Mutating a nanobody against a MerR family regulator

The target was a bacterial transcriptional regulator of the MerR family.

Target sequence: MLISEISKIAGLSKDGIRHYEKMGLFRSTARSAGSRVYRDYDPSILVTIEHIRDAQRLGFSLKEIAPLLKAYLDAPPSVEQTIEFLDARLVVIREKIASLQEVEAFIVDKMGRYRAKDRIYLETKTETGH

Starting nanobody, numbered sequentially along the chain: QVQLVESGGGLVQPGGSLRLSCAASGFTISDYIMTWVRQAPGKGPEWIAVILKSGKTGRTDSTKGRFTISRDNAKNTLYLQMTSLKPEDTALYYCAKIPDFLLGGAYRGPGTQVTVSS

A model of the two together, with the target as the first chain:
């Protein structure tokens, strides 16, 4: 496939495709068409691009994804390895959730303190203003 | 149980046409990337064509546009339309279900033999 075809089908920029190629995620072959030379890509590249996107949706960085994709070319992971991988990712996500819950609690507490000060001010103003 | 069963192969003369079928059971083919792969004796596997979940397709340049992948979601069946067949197309053709990134390996069928002989 030509890089322009991959770009249209996958919705990924040509620069993005070349970046993945530099990382060794897939390869291309030089081909001739008359006087022109072009890069020909295997259709499996479309699978690789989809897998990268799926992993990124789960919060993996491209650096984390690349060795995983290379390992799966010849020896796909077992169910046990896949579960271990997802479990490790879930731990990270749960830590982020806990951190956001702490921020939420802090904001609620801070708002309550300001509301209590505002209530005291209004009560004091009402009594002194007779 | 996941199953893929290919059919439609056989002996054909150069220039002929065949339509390969891959009947899928145990999963919905539109939920997965599907592919046709061929393997000639003494050669490694060659990816012929891919159909994405969206229905968009890609195909190898080596067949010069002679092979078209498609699917019929109502019949849960994948197709490979082959035209202008050449002796170098002789191979075992099989379909494969491509797993999501984190869910195990590909599952392939036993394949159907295509033999192009003058």
């Amino acid at each position: 496939m030509l890089i322009s075809e991959i770009s249209k089908i996958a919705g990924l920029s040509k620069d993005g495709i070349r970046h993945y190629e530099k990382m060794g995620l897939f390869r291309s072959t030089a081909r001739s068409a008359g006087s022109r030379v072009y890069r020909d890509y295997d259709p499996s590249i479309l699978v690789t691009i989809e897998h990268i996107r799926d992993a990124q949706r789960l919060g993996f960085s491209l650096k984390e994804i690349a060795p995983l994709l290379k390992a799966y070319l010849d020896a796909p992971p077992s169910v046990e390895q896949t579960i271990e991988f997802l479990d490790a990712r879930l731990v990270v996500i749960r830590e982020k959730i806990a951190s956001l819950q702490e921020v939420e609690a802090f904001i609620v507490d801070k708002m309550g303190r300001y509301r209590a000060k505002d209530r005291i001010y209004l009560e004091t103003k009402t009594e002194t203003g007779h | 149980q996941v199953q893929l069963v290919e059919s439609g192969g056989g002996l054909v003369q150069p220039g002929g046409s065949l339509r390969l079928s891959c009947a899928a059971s145990g999963f919905t083919i539109s939920d997965y990337i599907m592919t046709w792969v061929r393997q000639a004796p003494g050669k490694g596997p060659e990816w012929i064509a891919v159909i994405l979940k969206s229905g968009k397709t890609g195909r190898t340049d080596s067949t010069k546009g002679r092979f078209t992948i498609s699917r019929d979601n109502a019949k849960n069946t994948l197709y490979l339309q082959m035209t202008s067949l050449k002796p170098e197309d002789t191979a075992l053709y099989y379909c494969a279900k491509i797993p999501d990134f984190l869910l195990g390996g590909a599952y392939r069928g036993p394949g159907t033999q295509v033999t192009v002989s003058s």

Every structure and change in binding described here was a prediction, not a measurement.

In the first trial, our model suggested that L102G and G104Y, both in the binder's CDR3 loop, together enhanced recognition of the target. Leu102 had rested against the target's Leu58 and Phe85 and made a backbone hydrogen bond to Thr82; glycine kept only glancing contacts. Tyr104 now supplied a backbone bond to Thr82 and lay against the target's Ser78 and Val79, while the binder's Leu103 settled onto target residues Thr82, Phe85 and Leu86. The loop seemed to have found a better fit, although neither mutation could be credited alone. This double mutant became the baseline, the design to build on and compare against.

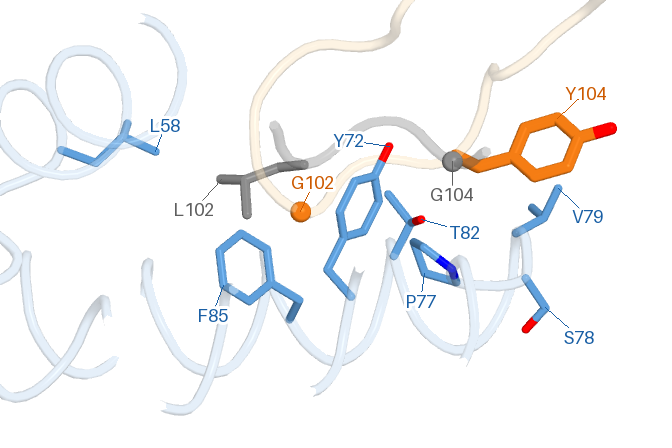
L102G and G104Y, with old side chains in gray, new ones in orange, and target residues including Leu58, Val79, Thr82 and Phe85 in blue. Throughout, dashed lines are the polar contacts of just the one model drawn; the text follows the consensus of the predictions, so the two can differ.

Should the binder carry F101S, also in CDR3, its affinity was predicted to fall sharply. Phe101 had nestled among the target's His51, Ala55, Leu68, Leu69 and Phe85, whereas serine only brushed His51 and Asp54. The binder's Tyr104 also lost its backbone hydrogen bond. A small polar side chain probably left this largely hydrophobic patch unfilled, and the baseline stood.

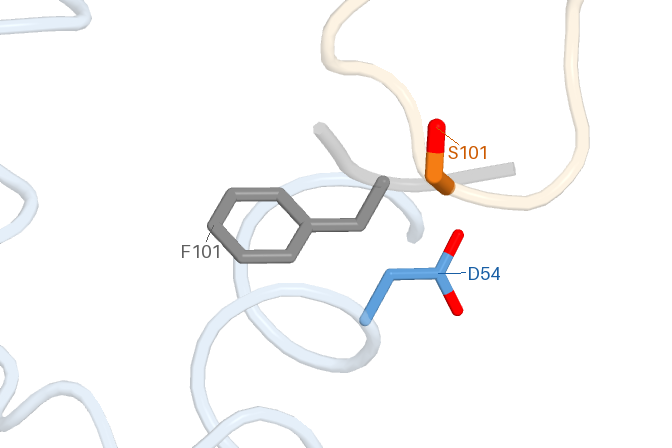
F101S beside the target's Asp54, with the old binder laid onto the new pose.

The binder bearing G102Q underperformed the baseline in the predictions. Glycine had sat lightly by the target's Tyr72, Pro77, Thr82 and Phe85, and glutamine grazed only Thr82. The binder's Tyr104 picked up the target's Pro77, but Leu103 next to it lost its packing against Thr82, Phe85 and Leu86. Adding a side chain apparently disturbed the loop, so glycine stayed.

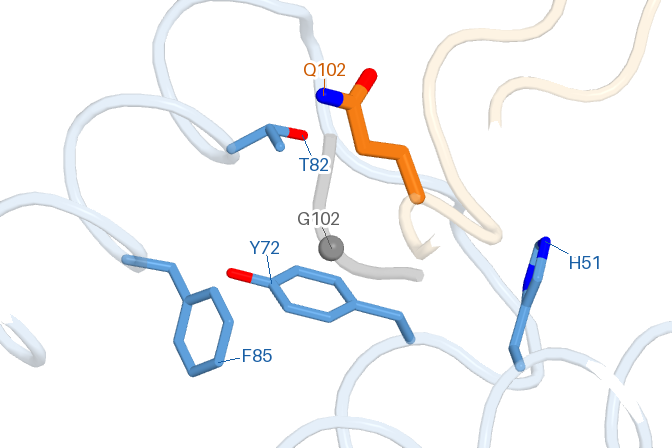
G102Q with the target's His51, Tyr72, Thr82 and Phe85.

Our model suggested that G58A in CDR2, combined with G102L, greatly hindered recognition. Ala58 leaned on the target's Met1, which glycine had only skimmed, and Leu102 reached the target's Leu68 and Phe85, with a backbone hydrogen bond to Thr82. In exchange, the binder's Val50 and Leu103 lost their packing against the target's Pro43 and Phe85, respectively. Either larger residue could have displaced its neighbours, and neither was kept.

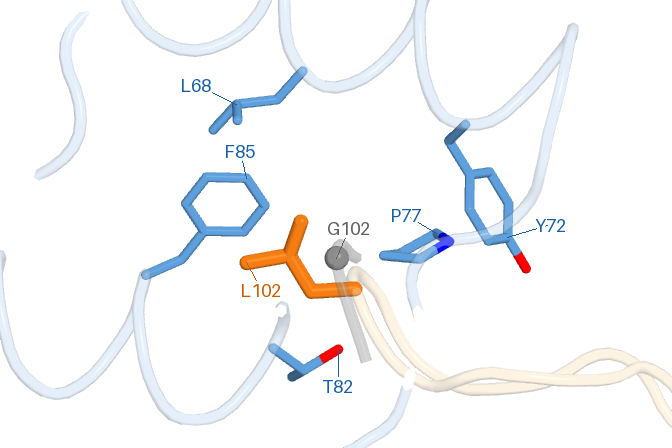
G102L with the target's Leu68, Tyr72, Pro77, Thr82 and Phe85.

With L52K and R59D in CDR2, the binder's affinity was expected to drop steeply. Leu52 had lightly touched the target's Ile9, Leu46 and Glu50, and Arg59 had formed a salt bridge with its Glu5. The mutant could not be placed reliably, so there were no new contacts to read. Aspartate facing Glu5 might have been repelled, and lysine might have suited the hydrophobic neighbours poorly, but this trial could not separate the two. Both were dropped.

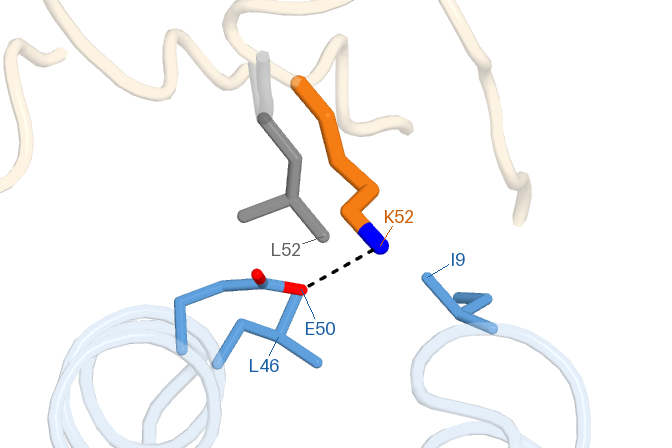
L52K with the target's Ile9, Leu46 and Glu50.

The binder bearing G58I was predicted to perform far below the baseline. Gly58 had lain close to the target's Met1, Ile9, Pro43 and Leu46, and with isoleucine no dependable arrangement of the complex emerged. Perhaps a branched side chain had no room, or the backbone needed glycine's flexibility. The baseline was unchanged.

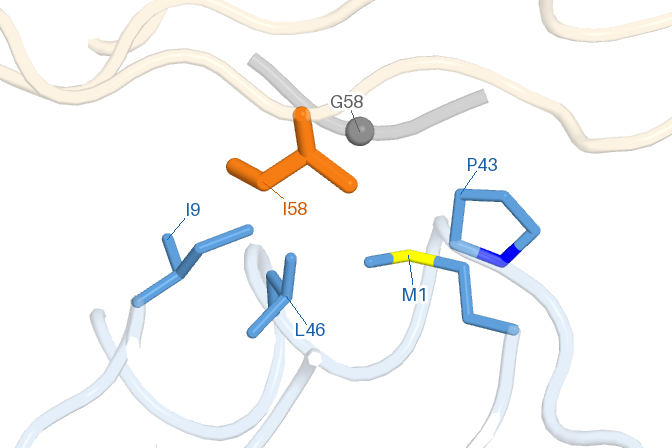
G58I with the target's Met1, Ile9, Pro43 and Leu46.

Our model suggested that L52T together with G102F strongly impaired recognition. Thr52 kept a faint contact with the target's Glu50 but no longer reached Ile9 or Leu46. Phe102 spread across the target's Ala55, Ile65, Leu68, Leu69 and Phe85, while the binder's Phe101 lost Leu68. The two rings may have competed for one patch, though the shorter residue at 52 could also have contributed. The pair was set aside.

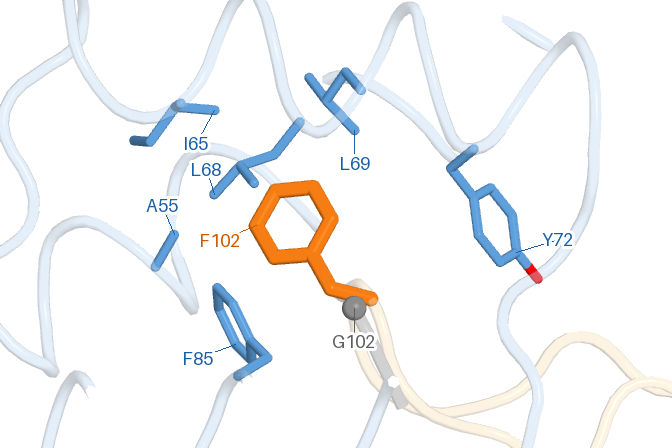
G102F among the target's Ala55, Ile65, Leu68, Leu69, Tyr72 and Phe85.

Should the binder carry L52D alone, its affinity was predicted to fall a long way. Leucine's light contacts gave way to a complex too uncertain to interpret. Aspartate would have brought a negative charge near the target's Glu50 and the hydrophobic Ile9 and Leu46, plausibly a mismatch on both counts. Leucine was retained.

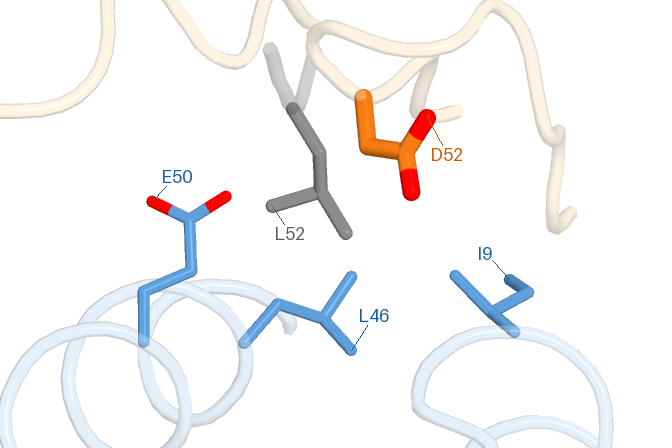
L52D with the target's Ile9, Leu46 and Glu50.

The binder bearing F101Y trailed the baseline by a wide margin in the model. Tyrosine added only a hydroxyl, yet the ring left phenylalanine's partners and lay against the target's Asp54 and Leu58. Further along the loop, Leu103 lost the target's Leu86, and Tyr104 lost Ser78 and Val79. The hydroxyl was probably hard to bury in the hydrophobic patch, and phenylalanine stayed.

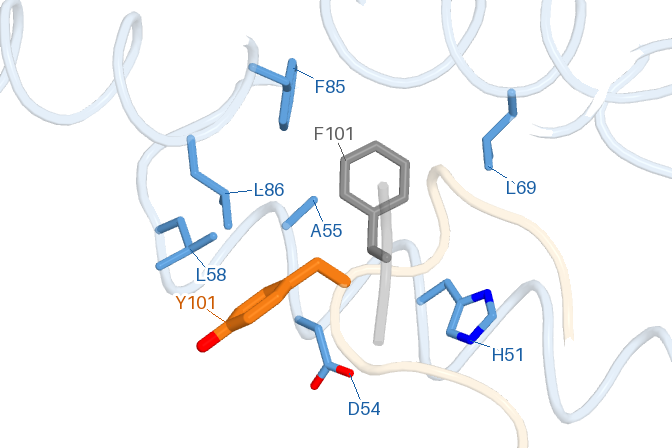
F101Y with target residues including His51, Asp54, Ala55, Leu58 and Phe85.

Our model suggested that I29L, in CDR1, made little difference to recognition. Neither isoleucine nor leucine made a lasting contact with the target, which likely explained why this conservative swap was tolerated. It was not carried forward.

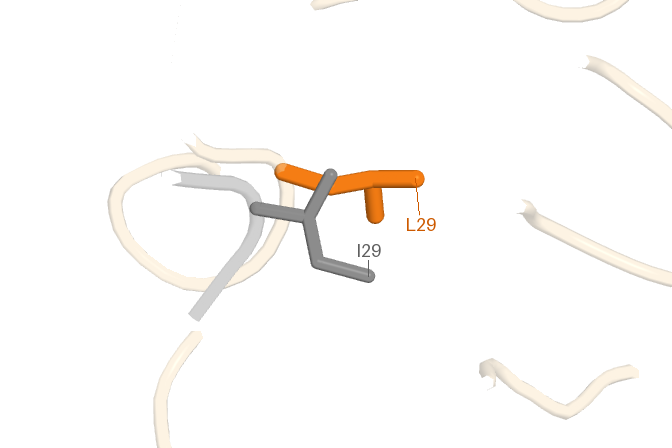
I29L, with no target residue close enough to be drawn.

With G58Y, the binder's affinity was computed to fall markedly. Tyrosine pressed against the target's Met1, Ile9, Pro43 and Leu46, all of which glycine had merely grazed. The binder's Leu52 gained packing against Ile9, and its Lys53 formed a salt bridge with the target's Asp54 while nearing the like-charged Arg57. However, the binder's Val50 and Thr60 both came off Pro43. As with isoleucine, bulk here seemed to upset the seating of this face, despite the added contacts. Glycine remained.

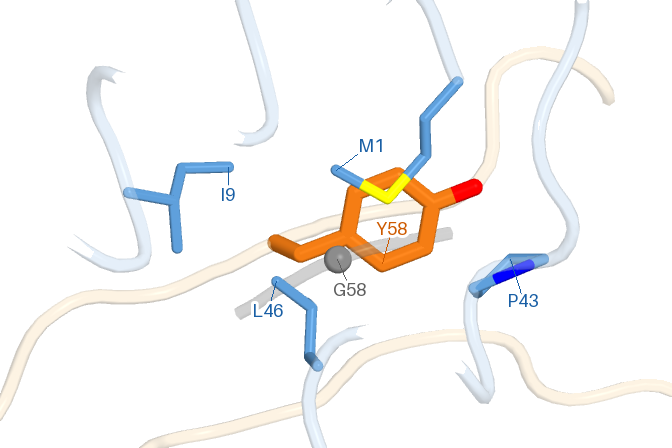
G58Y with the target's Met1, Ile9, Pro43 and Leu46.

The binder bearing I33Y, in CDR1, was predicted to outperform the baseline. Isoleucine had rested on the target's Val47 and Glu50; tyrosine kept both, extended to His51 and hydrogen-bonded to Asp54. The binder's Val50 also gained packing against the target's Leu46 and Val47, as did its Asp100 against Asp54. A ring with a polar tip appeared to suit a helix face that ran from hydrophobic to acidic. This design became the new baseline.

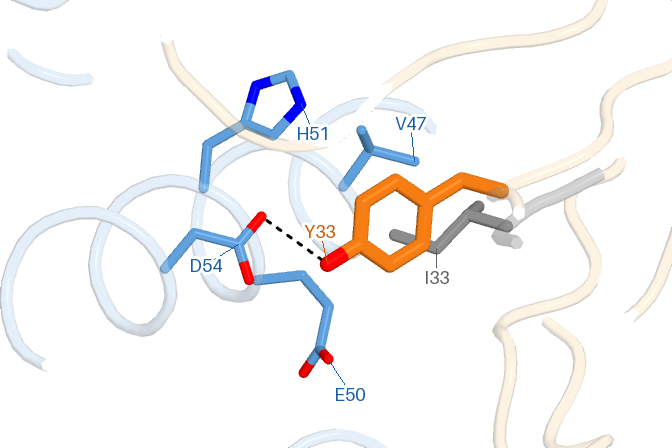
I33Y with the target's Val47, Glu50, His51 and Asp54.

Our model suggested that Y33K, paired with L103Y in CDR3, severely hindered recognition. Despite the acidic residues nearby, Lys33 made no salt bridge and held only the target's Val47. Leu103 had lain against the target's Thr82, Phe85 and Leu86, with a backbone hydrogen bond to Tyr72, but Tyr103 just skimmed Thr82. The binder's Val50 and Leu52 also lost the target's Leu46. Both mutated sites gave up contacts, so the blame could not be divided, and the baseline held.

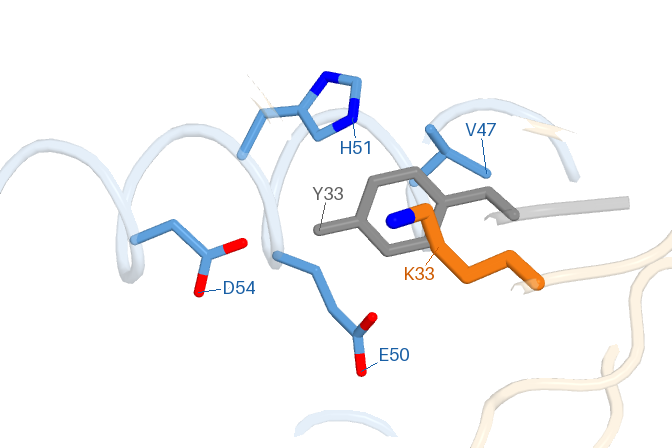
Y33K with the target's Val47, Glu50, His51 and Asp54.

Should the baseline carry G102F alone, its affinity was expected to fall. Phenylalanine made firmer contacts than glycine, against the target's Leu68, Tyr72 and Phe85. But the binder's Phe101 lost its packing against Tyr72 and its backbone hydrogen bond to the target's Asp54, and the binder's Leu103 lost its bond to Tyr72. Again a side chain at 102 seemed to come at its neighbours' expense, and it was not adopted.

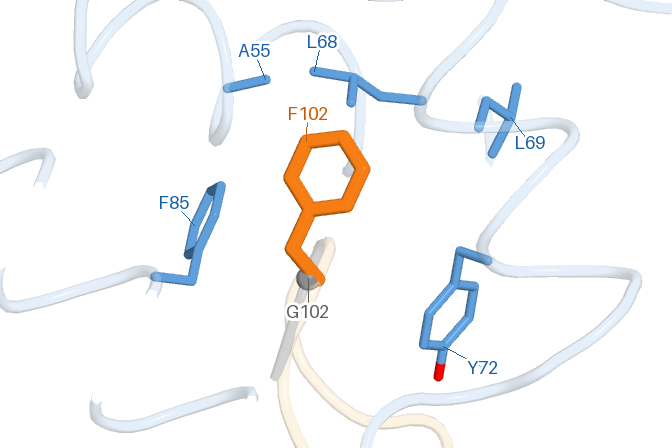
G102F with the target's Ala55, Leu68, Leu69, Tyr72 and Phe85.

The binder bearing L103I fell far short of the baseline in the predictions. Isoleucine gave up leucine's packing and backbone bond, retaining only a faint touch on the target's Tyr72. The binder's Asp100 and Phe101 also lost contacts, while its framework residue Asp61 gained a hydrogen bond to the target's Tyr38. Since the two side chains were alike in size and hydrophobicity, shape was the likely cause, with isoleucine branching closer to the backbone. Leucine stayed.

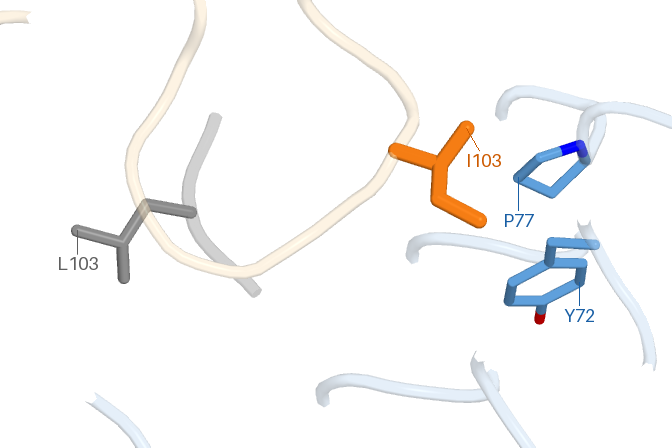
L103I near the target's Tyr72 and Pro77, with the old binder laid onto the new pose.

The best design overall carried I33Y, L102G and G104Y. Its interface was modelled with confidence, and it was predicted to bind far better than the starting nanobody.

Final sequence: QVQLVESGGGLVQPGGSLRLSCAASGFTISDYYMTWVRQAPGKGPEWIAVILKSGKTGRTDSTKGRFTISRDNAKNTLYLQMTSLKPEDTALYYCAKIPDFGLYGAYRGPGTQVTVSS

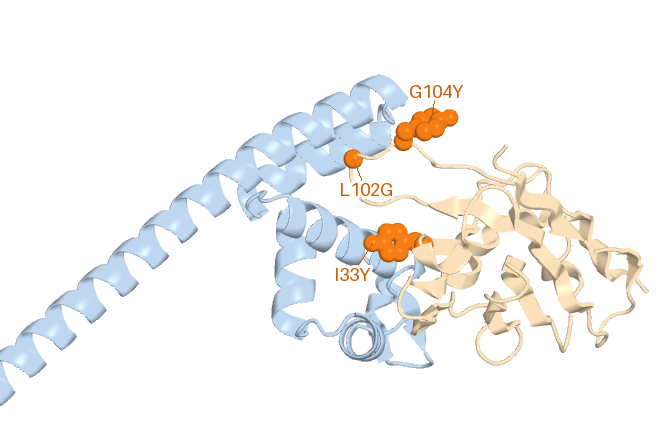
The whole final complex, with the target in pale blue, the binder in pale orange, and the I33Y, L102G and G104Y positions as orange spheres.

What the predictions favored against this target was a precisely shaped hydrophobic CDR3. They preferred phenylalanine at 101, with no hydroxyl, for the target's patch around Ala55, Leu68 and Leu69, and leucine at 103 for its Thr82, Phe85 and Leu86. Glycine did best between them, and Tyr104, introduced alongside it, covered the target's Ser78 and Val79. In CDR1, they favored tyrosine at 33, able both to lie along the helix and to hydrogen-bond to the target's Asp54.

On the adjoining face, the favored binder kept hydrophobic Trp47, Val50 and Leu52 against the target's stretch from Pro43 to Val47, and positive Arg59 and Lys64 by its Glu5, though of these only Leu52 was mutated alone. The predictions argued against a negative charge at 52, polar groups at 101, a change of shape at 103, and bulk at 58 or 102, where new contacts repeatedly came at the cost of existing ones.